Single substitutions in a minibinder against a Streptomyces NTF2 fold protein

The target was an NTF2 fold immunity protein domain-containing protein from Streptomyces, possibly represented here by a single domain. Its site comprised a helical surface, a neighbouring strand and nearby loop residues.

Target sequence: MAGEAASEAVAAYRAMWADAEEASLTAHPQHPRLDDHAEKSALWLLQYVMTEARKTGVTLEGTVVAEPTVVKSGQDKVELRDCIDGSKWVQVKPGGSSDGLSGGRRRAEATVVRTSGDKWKVSDLYWEDVGTCTK

Starting sequence of the 63-residue minibinder: MIEEWRPKGLDEDFVVVIEKAPSGINSAYLYKLIDGEWKQISESAFTNDELEAFKEFMLEPIN

Computed backbone of the complex, before any changes:
């Protein structure tokens, strides 16, 4: 069913952000949950985010607010567009300080694919700078 | 000095360009080919030790 594929893809996309939120607590680029809902360039980009955080000596806490719109839906591939809000996904420095981000909305695009075992994963993910979208 | 690397597991539509500097603070640029144009999607700075770790974990030689 076309609506079922879109619904599963959106769920996988949201789960990917939840996995990223969990991984960001330690900023571990090889966190075992990062590839649960992401592959290829999407996984690489999430690992890159963790690498950047670890390089600067921070972790992240909080949530990414994701409310994607389905742009194109196929049986095995769904394309999403989103205006993610990372303002509540904030860097935490050693010692408990936080340099929270205000106004942290970014235009994002994602391609979600059905993989073997009927599991959906985000295979391509792209986001633009803060301020590139509003909801 | 300019080096080109492949993000691990990605195809030829992605490249990381590294500019090594005598200061030991090196730049890395991630590019993606979108609609026939190379677009920079990130930029970061790395010390030599950080860069070697980045290459080991995230990059592979082109070819």
């Amino acid at each position: 069913m076309a609506g079922e594929a879109a619904s599963e893809a959106v769920a996988a996309y949201r789960a990917m952000w939840a996995d990223a939120e969990e991984a960001s607590l330690t900023a571990h680029p090889q966190h075992p949950r990062l590839d649960d809902h992401a592959e290829k360039s999407a996984l690489w980009l999430l690992q890159y985010v963790m690498t950047e955080a670890r390089k600067t000596g921070v972790t992240l806490e909080g949530t990414v607010v994701a409310e994607p719109t389905v742009v194109k839906s196929g049986q095995d591939k769904v394309e999403l567009r989103d205006c993610i809000d990372g303002s509540k996904w904030v860097q935490v420095k050693p010692g408990g300080s936080s340099d929270g981000l205000s106004g942290g909305r970014r235009r994002a695009e994602a391609t979600v694919v059905r993989t073997s075992g009927d599991k959906w994963k985000v295979s391509d993910l792209y986001w633009e700078d803060v301020g590139t979208c509003t909801k | 000095m300019i080096e080109e690397w492949r993000p691990k597991g990605l195809d030829e539509d992605f490249v990381v360009v590294i500019e090594k500097a005598p200061s030991g603070i090196n730049s890395a640029y991630l590019y993606k080919l979108i609609d026939g144009e190379w677009k920079q999607i990130s930029e970061s700075a790395f010390t030599n030790d950080e860069l070697e770790a980045f290459k080991e974990f995230m990059l592979e030689p082109i070819n």

The helical part of the target site presented Ser41, the large side chains of Trp44, Leu45 and Tyr48, and the polar residues Gln47, Thr51, Glu52 and Lys55. Asp124, Leu125, Tyr126 and Trp127 lay on the strand, and Gln30 and Lys40 in loops. All structures and outcomes described here were computed, and none was measured in an experiment. Each candidate carried one substitution and was compared with the parent sequence, meaning the best design at that point.

The series began with binder Ala45 to Ile, in strand 4, where the alanine's backbone formed a hydrogen bond with target Lys55. The candidate ranked about level with the parent sequence and was not carried forward. Isoleucine kept the hydrogen bond, as might be expected of an interaction made through the main chain.

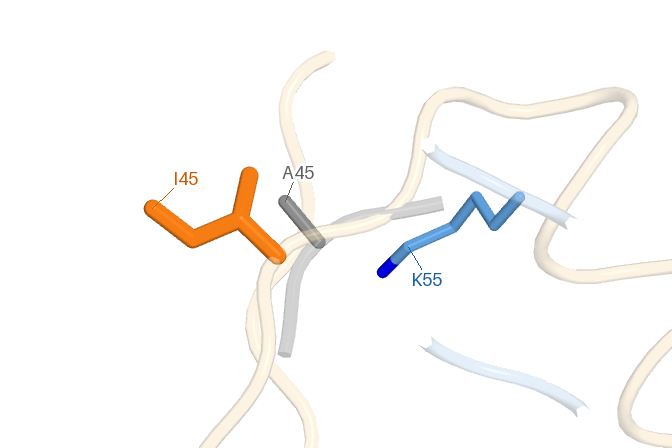
Binder Ala45 to Ile beside target Lys55, with the old side chain in gray, the new one in orange and target residues in blue. Dashes in these pictures mark polar contacts in a single prediction; some don't hold up in repeat predictions, and the text doesn't count them.

Binder Lys8 to Glu reversed the charge of a loop residue that only grazed target Trp44. Predicted affinity was essentially unchanged, and the parent sequence was kept. Glutamate made the same marginal contact, suggesting that the charge at this peripheral position mattered little.

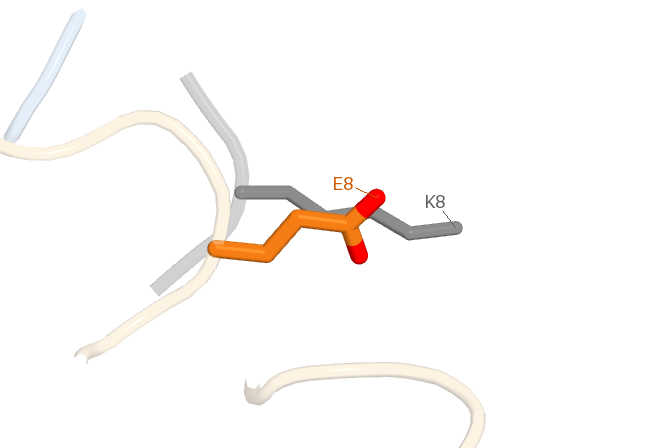
Binder Lys8 to Glu, with no target residue near enough to be drawn.

Binder Lys32 to Glu reversed a charge in strand 3, where the lysine formed a salt bridge with target Asp124. This candidate came out far behind in the prediction, so Lys32 stayed. The variant could not be placed reliably on the target, leaving its contacts unknown. A likely explanation was that an attraction between opposite charges had become a repulsion between carboxylates.

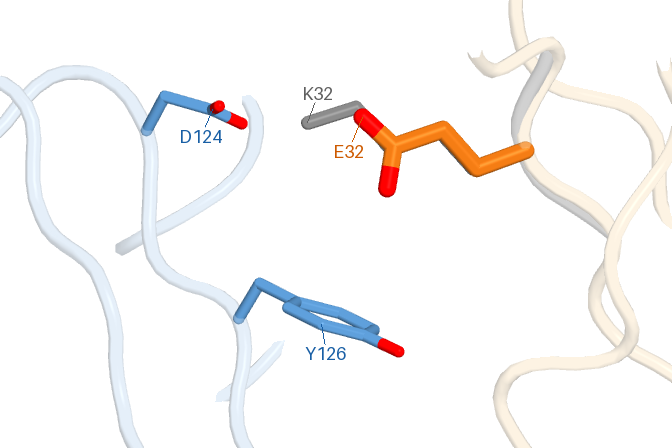
Binder Lys32 to Glu, laid onto the parent's pose, with target Asp124 and Tyr126.

Binder Leu59 to Ala shortened a loop side chain that lay at the very edge of contact with target Trp44. The result was a much poorer predicted binder, and the leucine was retained. No dependable binding arrangement emerged, and the slight original contact did not explain so large an effect. Leucine may have supported the binder's own fold or helped to position its neighbour Met58, which lay against the target helix.

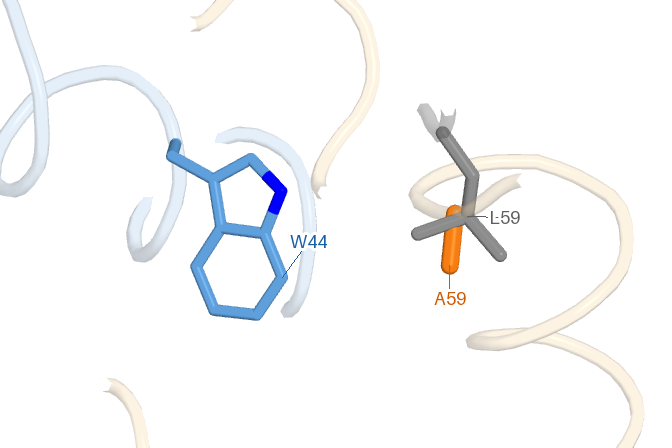
Binder Leu59 to Ala, shown with target Trp44.

Binder Ala28 to Leu enlarged a strand 3 residue that had no consistent contact with the target. The candidate ranked higher and became the parent sequence. Leu28 itself only brushed target Tyr48, but other contacts shifted: binder Phe54 now rested against target Thr51, and binder Ser44 gained a hydrogen bond to target Tyr48 while losing that to Lys55. The larger nonpolar side chain may have filled space at the back of the interface and helped mainly by settling the residues around it.

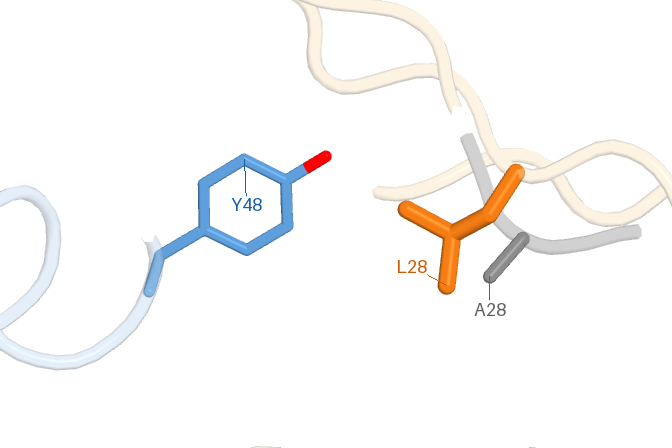
Binder Ala28 to Leu, shown with target Tyr48.

Binder Glu50 to Phe placed an aromatic ring in helix 1, where the glutamate lay against target Lys55. Predicted affinity was lower, and the substitution was dropped. Phenylalanine still touched Lys55, while binder Ser44 traded its hydrogen bond with target Tyr48 for one with Lys55. These contacts offered no clear cause, although a bulky, rigid ring may have fitted poorly at this polar end of the site.

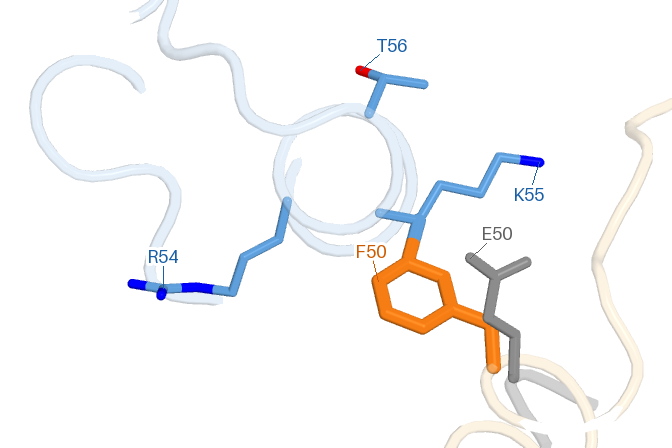
Binder Glu50 to Phe, with target Arg54, Lys55 and Thr56.

Binder Ser42 to Val removed a hydroxyl from strand 4, where the serine both touched target Tyr48 and formed a hydrogen bond with it. This candidate came out far ahead in the prediction and became the parent sequence, now carrying Leu28 and Val42. Valine lay against Tyr48 without the hydrogen bond, and binder Ser44 switched a hydrogen bond from target Tyr48 to Lys55. A compact nonpolar group probably suited the tyrosine ring better than a hydroxyl, which must give up bonds to water when it is buried. Valine's preference for strands may also have steadied the binder.

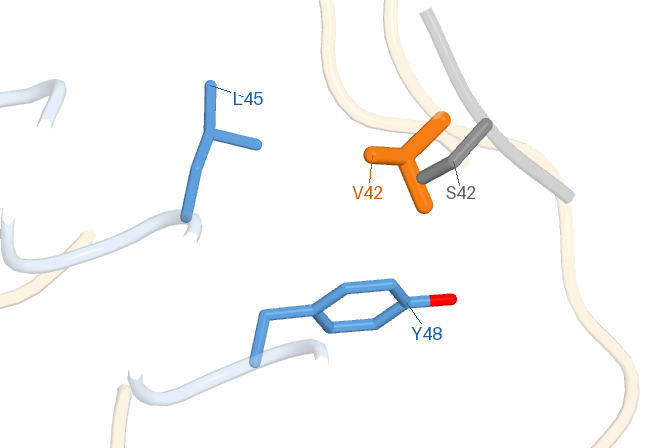
Binder Ser42 to Val, with target Leu45 and Tyr48.

Binder Pro7 to Val altered a loop residue that rested on target Trp44. The candidate ranked far lower and was set aside. Its position on the target was too uncertain for contacts to be assigned. Since valine is also small and nonpolar, the loss pointed to something particular to proline, perhaps its restraint of the loop backbone or the fit of its ring against the indole.

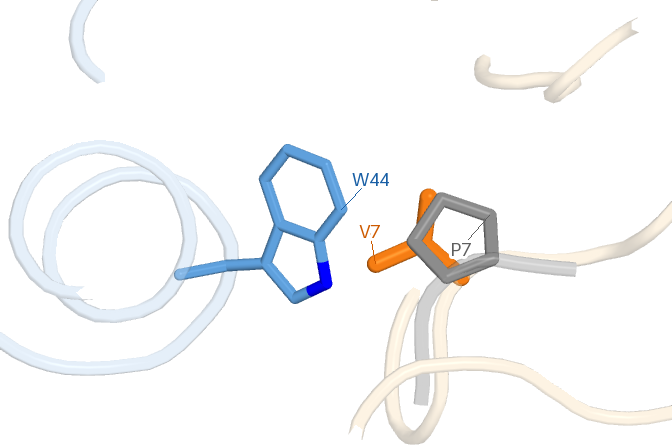
Binder Pro7 to Val, shown with target Trp44.

Binder Ser44 to Val replaced another strand 4 serine, this one hydrogen bonded to target Glu52 and Lys55. The variant was expected to be a much weaker binder, and Ser44 was kept. Valine made only glancing contact with target Tyr48, Glu52 and Lys55, and a contact that binder Val16 made with target Trp44 in the parent disappeared. The exchange that had helped beside an aromatic ring at position 42 probably failed here because it left charged partners facing a group unable to form hydrogen bonds.

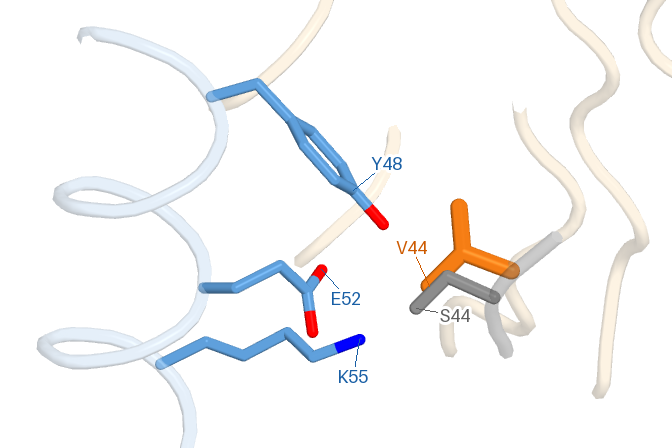
Binder Ser44 to Val, with target Tyr48, Glu52 and Lys55.

Binder Ala45 to Lys introduced a long, positively charged side chain at the residue whose backbone bonded to target Lys55. Predicted affinity stayed about the same, and the parent sequence stood. The backbone hydrogen bond again persisted. With alanine, isoleucine and lysine all faring alike, this side chain most likely pointed away from the target, consistent with the alternating directions of side chains along a strand.

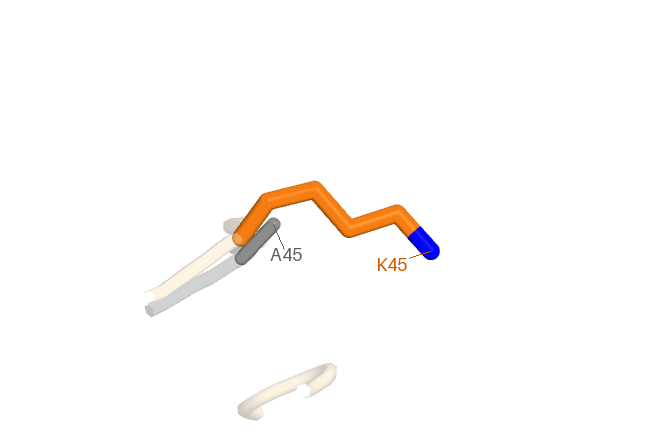
Binder Ala45 to Lys, with no target residue near enough to be drawn.

Binder Val42 to Met lengthened the nonpolar side chain that sat against target Tyr48. Predicted affinity was much lower, so valine remained. Methionine reached target Leu45 as well as Tyr48, and binder Ser44 gained a hydrogen bond to Tyr48, but the added contacts did not signal a better fit. Taken with the serine result, this suggested that the position needed a short, branched, nonpolar residue. A long, flexible chain may have crowded the site or supported the strand less well.

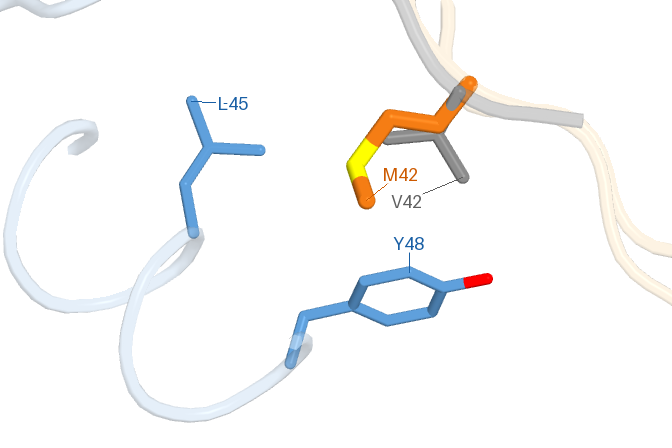
Binder Val42 to Met, with target Leu45 and Tyr48.

Binder Pro7 to Thr put a small polar residue in place of the ring that leaned on target Trp44. The candidate fell far behind in the prediction and was not adopted. Threonine still contacted Trp44, but binder Val16 no longer did. Merely touching the tryptophan from position 7 thus seemed insufficient, and proline may have held the loop in a shape that let other residues close around it.

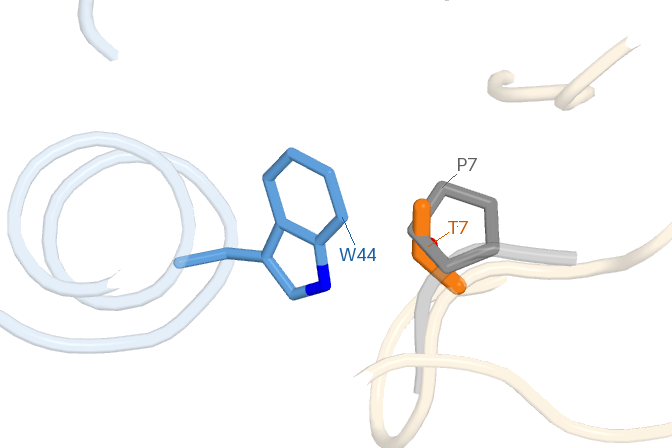
Binder Pro7 to Thr, shown with target Trp44.

Binder Leu10 to Arg brought a charge into the same loop, where the leucine nestled against target Lys40, Ser41 and Trp44. This was a far poorer predicted binder, and the parent sequence was unchanged. Arginine made no lasting contact with the target, and a new contact between binder Lys32 and target Tyr126 did not compensate. The likely cost was the loss of nonpolar cover for Trp44, possibly compounded by repulsion from Lys40.

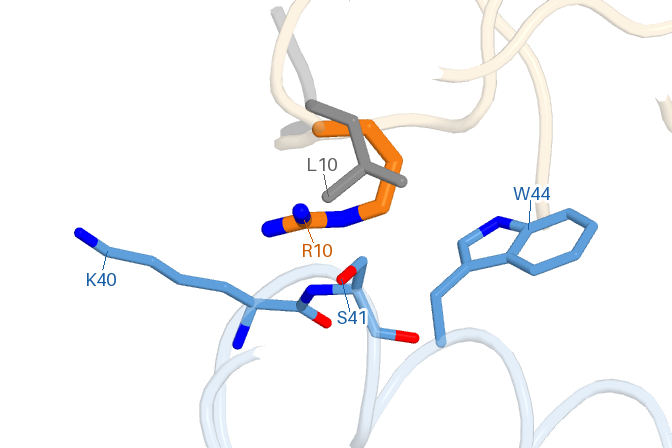
Binder Leu10 to Arg, with target Lys40, Ser41 and Trp44.

Binder Pro7 to Trp exchanged the proline beside target Trp44 for a large aromatic residue. The candidate ranked far below the parent sequence, which was retained. No trustworthy model of the complex was obtained. The indole may have been too bulky, but the similar results with valine and threonine made the loss of proline's backbone constraint the simpler explanation.

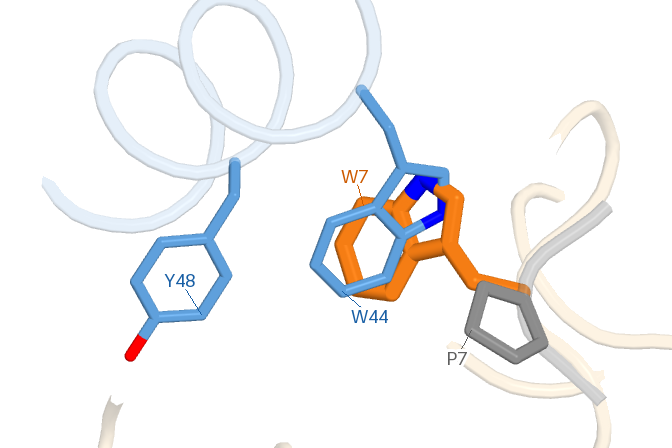
Binder Pro7 to Trp, laid onto the parent's pose, with target Trp44 and Tyr48.

Binder Leu10 to Phe changed the size and shape of the nonpolar group touching target Lys40, Ser41 and Trp44. The variant was expected to be a weaker binder and was not taken forward. Phenylalanine reached the same target residues, and binder Lys32 picked up a contact with target Tyr126. The penalty was smaller than with arginine, suggesting that nonpolar character preserved the contact while leucine's shape fitted it better than a flat ring.

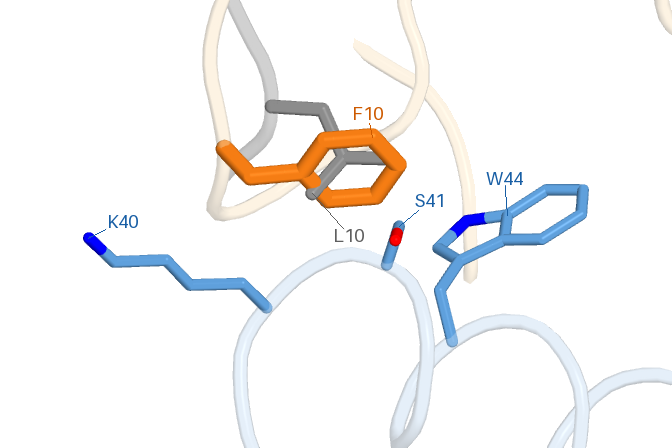
Binder Leu10 to Phe, with target Lys40, Ser41 and Trp44.

Binder Phe14 to Trp enlarged an aromatic residue in strand 2 that lay against target Ser41. Predicted affinity was higher, and Trp14 joined Leu28 and Val42 in the parent sequence. Tryptophan kept the Ser41 contact, and binder Lys32 now also leaned on target Tyr126. The broader ring may have better filled the space between the target's helix and strand. The Lys32 contact was not a sure explanation, since it had also appeared in both lower-ranking candidates at position 10.

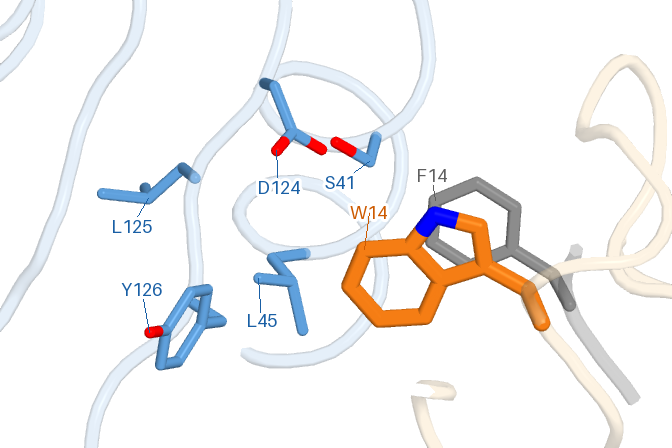
Binder Phe14 to Trp, with target Ser41, Leu45, Asp124, Leu125 and Tyr126.

Binder Met58 to His changed a helix 1 residue that contacted target Trp44, Gln47 and Tyr48 and made a backbone hydrogen bond to Trp44. The two sequences came out about even in the prediction, and methionine was kept. Histidine preserved the backbone bond and the contacts with Trp44 and Gln47. It lost Tyr48 but touched target Thr51 and formed a hydrogen bond with it, so the polar gain may have roughly balanced the nonpolar loss.

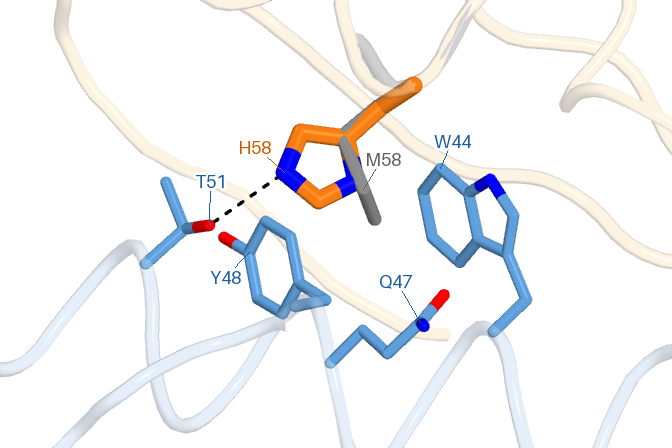
Binder Met58 to His, with target Trp44, Gln47, Tyr48 and Thr51.

Binder Glu50 to Leu removed the negative charge from the helix residue lying alongside target Lys55. The ranking hardly moved, and the parent sequence was retained. Leucine maintained the contact, which implied that the charge was not essential. The earlier loss with phenylalanine was therefore more plausibly a matter of shape, although the two substitutions were made in different parents.

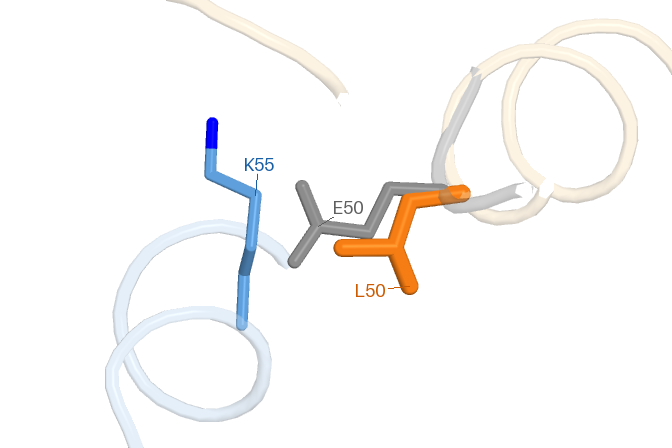
Binder Glu50 to Leu, shown with target Lys55.

Binder Trp14 to Tyr replaced the indole resting on target Ser41 with a smaller ring bearing a hydroxyl. The candidate ranked lower, and Trp14 stayed. Tyrosine still touched Ser41 and added hydrogen bonds to target Ser41 and Asp124, while binder Lys32 lost its contact with target Tyr126. As both phenylalanine and tyrosine trailed tryptophan, ring area appeared to matter more here than extra hydrogen bonding.

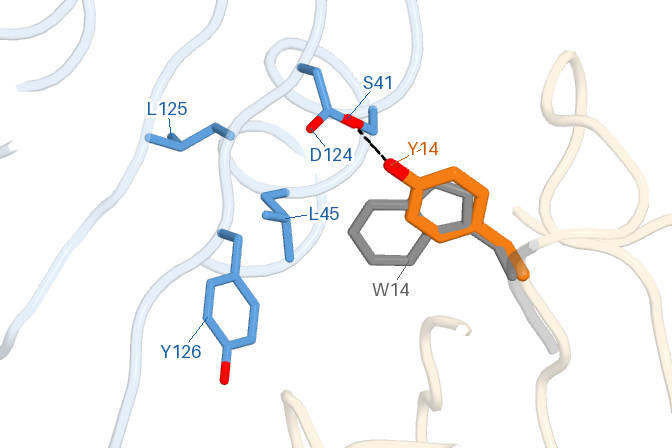
Binder Trp14 to Tyr, with target Ser41, Leu45, Asp124, Leu125 and Tyr126.

The highest-ranking design of the series combined Phe14 to Trp, Ala28 to Leu and Ser42 to Val. It was a far better predicted binder than the starting sequence, and its interface was modelled with confidence.

Final sequence: MIEEWRPKGLDEDWVVVIEKAPSGINSLYLYKLIDGEWKQIVESAFTNDELEAFKEFMLEPIN

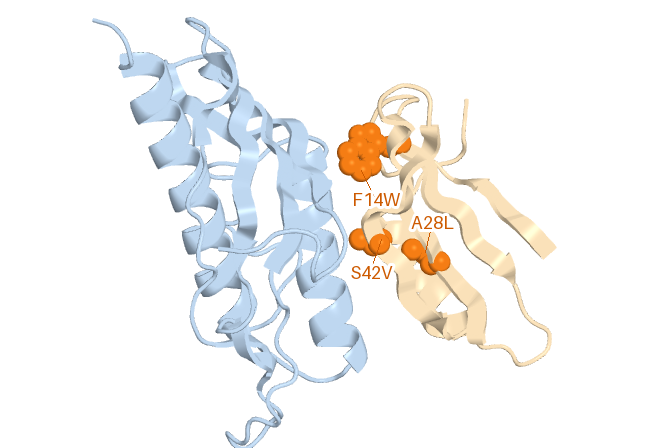
The whole final complex, with the target in pale blue, the binder in pale orange and the side chains that differ from the start as orange spheres.

Overall, the predictions favored a closely fitted nonpolar surface around target Trp44 and Tyr48. Binder Pro7, Leu10, Val16, Leu30, Phe54 and Met58 surrounded Trp44, although Val16, Leu30 and Phe54 were never varied. Proline was preferred at position 7 and leucine at position 10. Near Tyr48, a compact valine at binder position 42 gave the largest gain and leucine at position 28 also helped, while the broad ring of tryptophan was favored at position 14, against target Ser41. On either side of this surface the predictions favored matched polar partners: binder Lys32 for target Asp124, and binder Ser44 for target Glu52 and Lys55. Binder Ile34 and Ile41, also unvaried, covered target Tyr126.

Binder positions 8 and 45 tolerated the substitutions tried, as position 50 did leucine and position 58 histidine, all without predicted benefit. The predictions argued against replacing Pro7, reversing the charge of Lys32, making Ser44 nonpolar or trimming Leu59, despite its marginal contact. They also disfavored arginine or phenylalanine at position 10, a smaller ring at position 14, a long chain at position 42 and phenylalanine at position 50. On this target, they favored side chains of the appropriate size and polarity over those that simply added contacts or hydrogen bonds.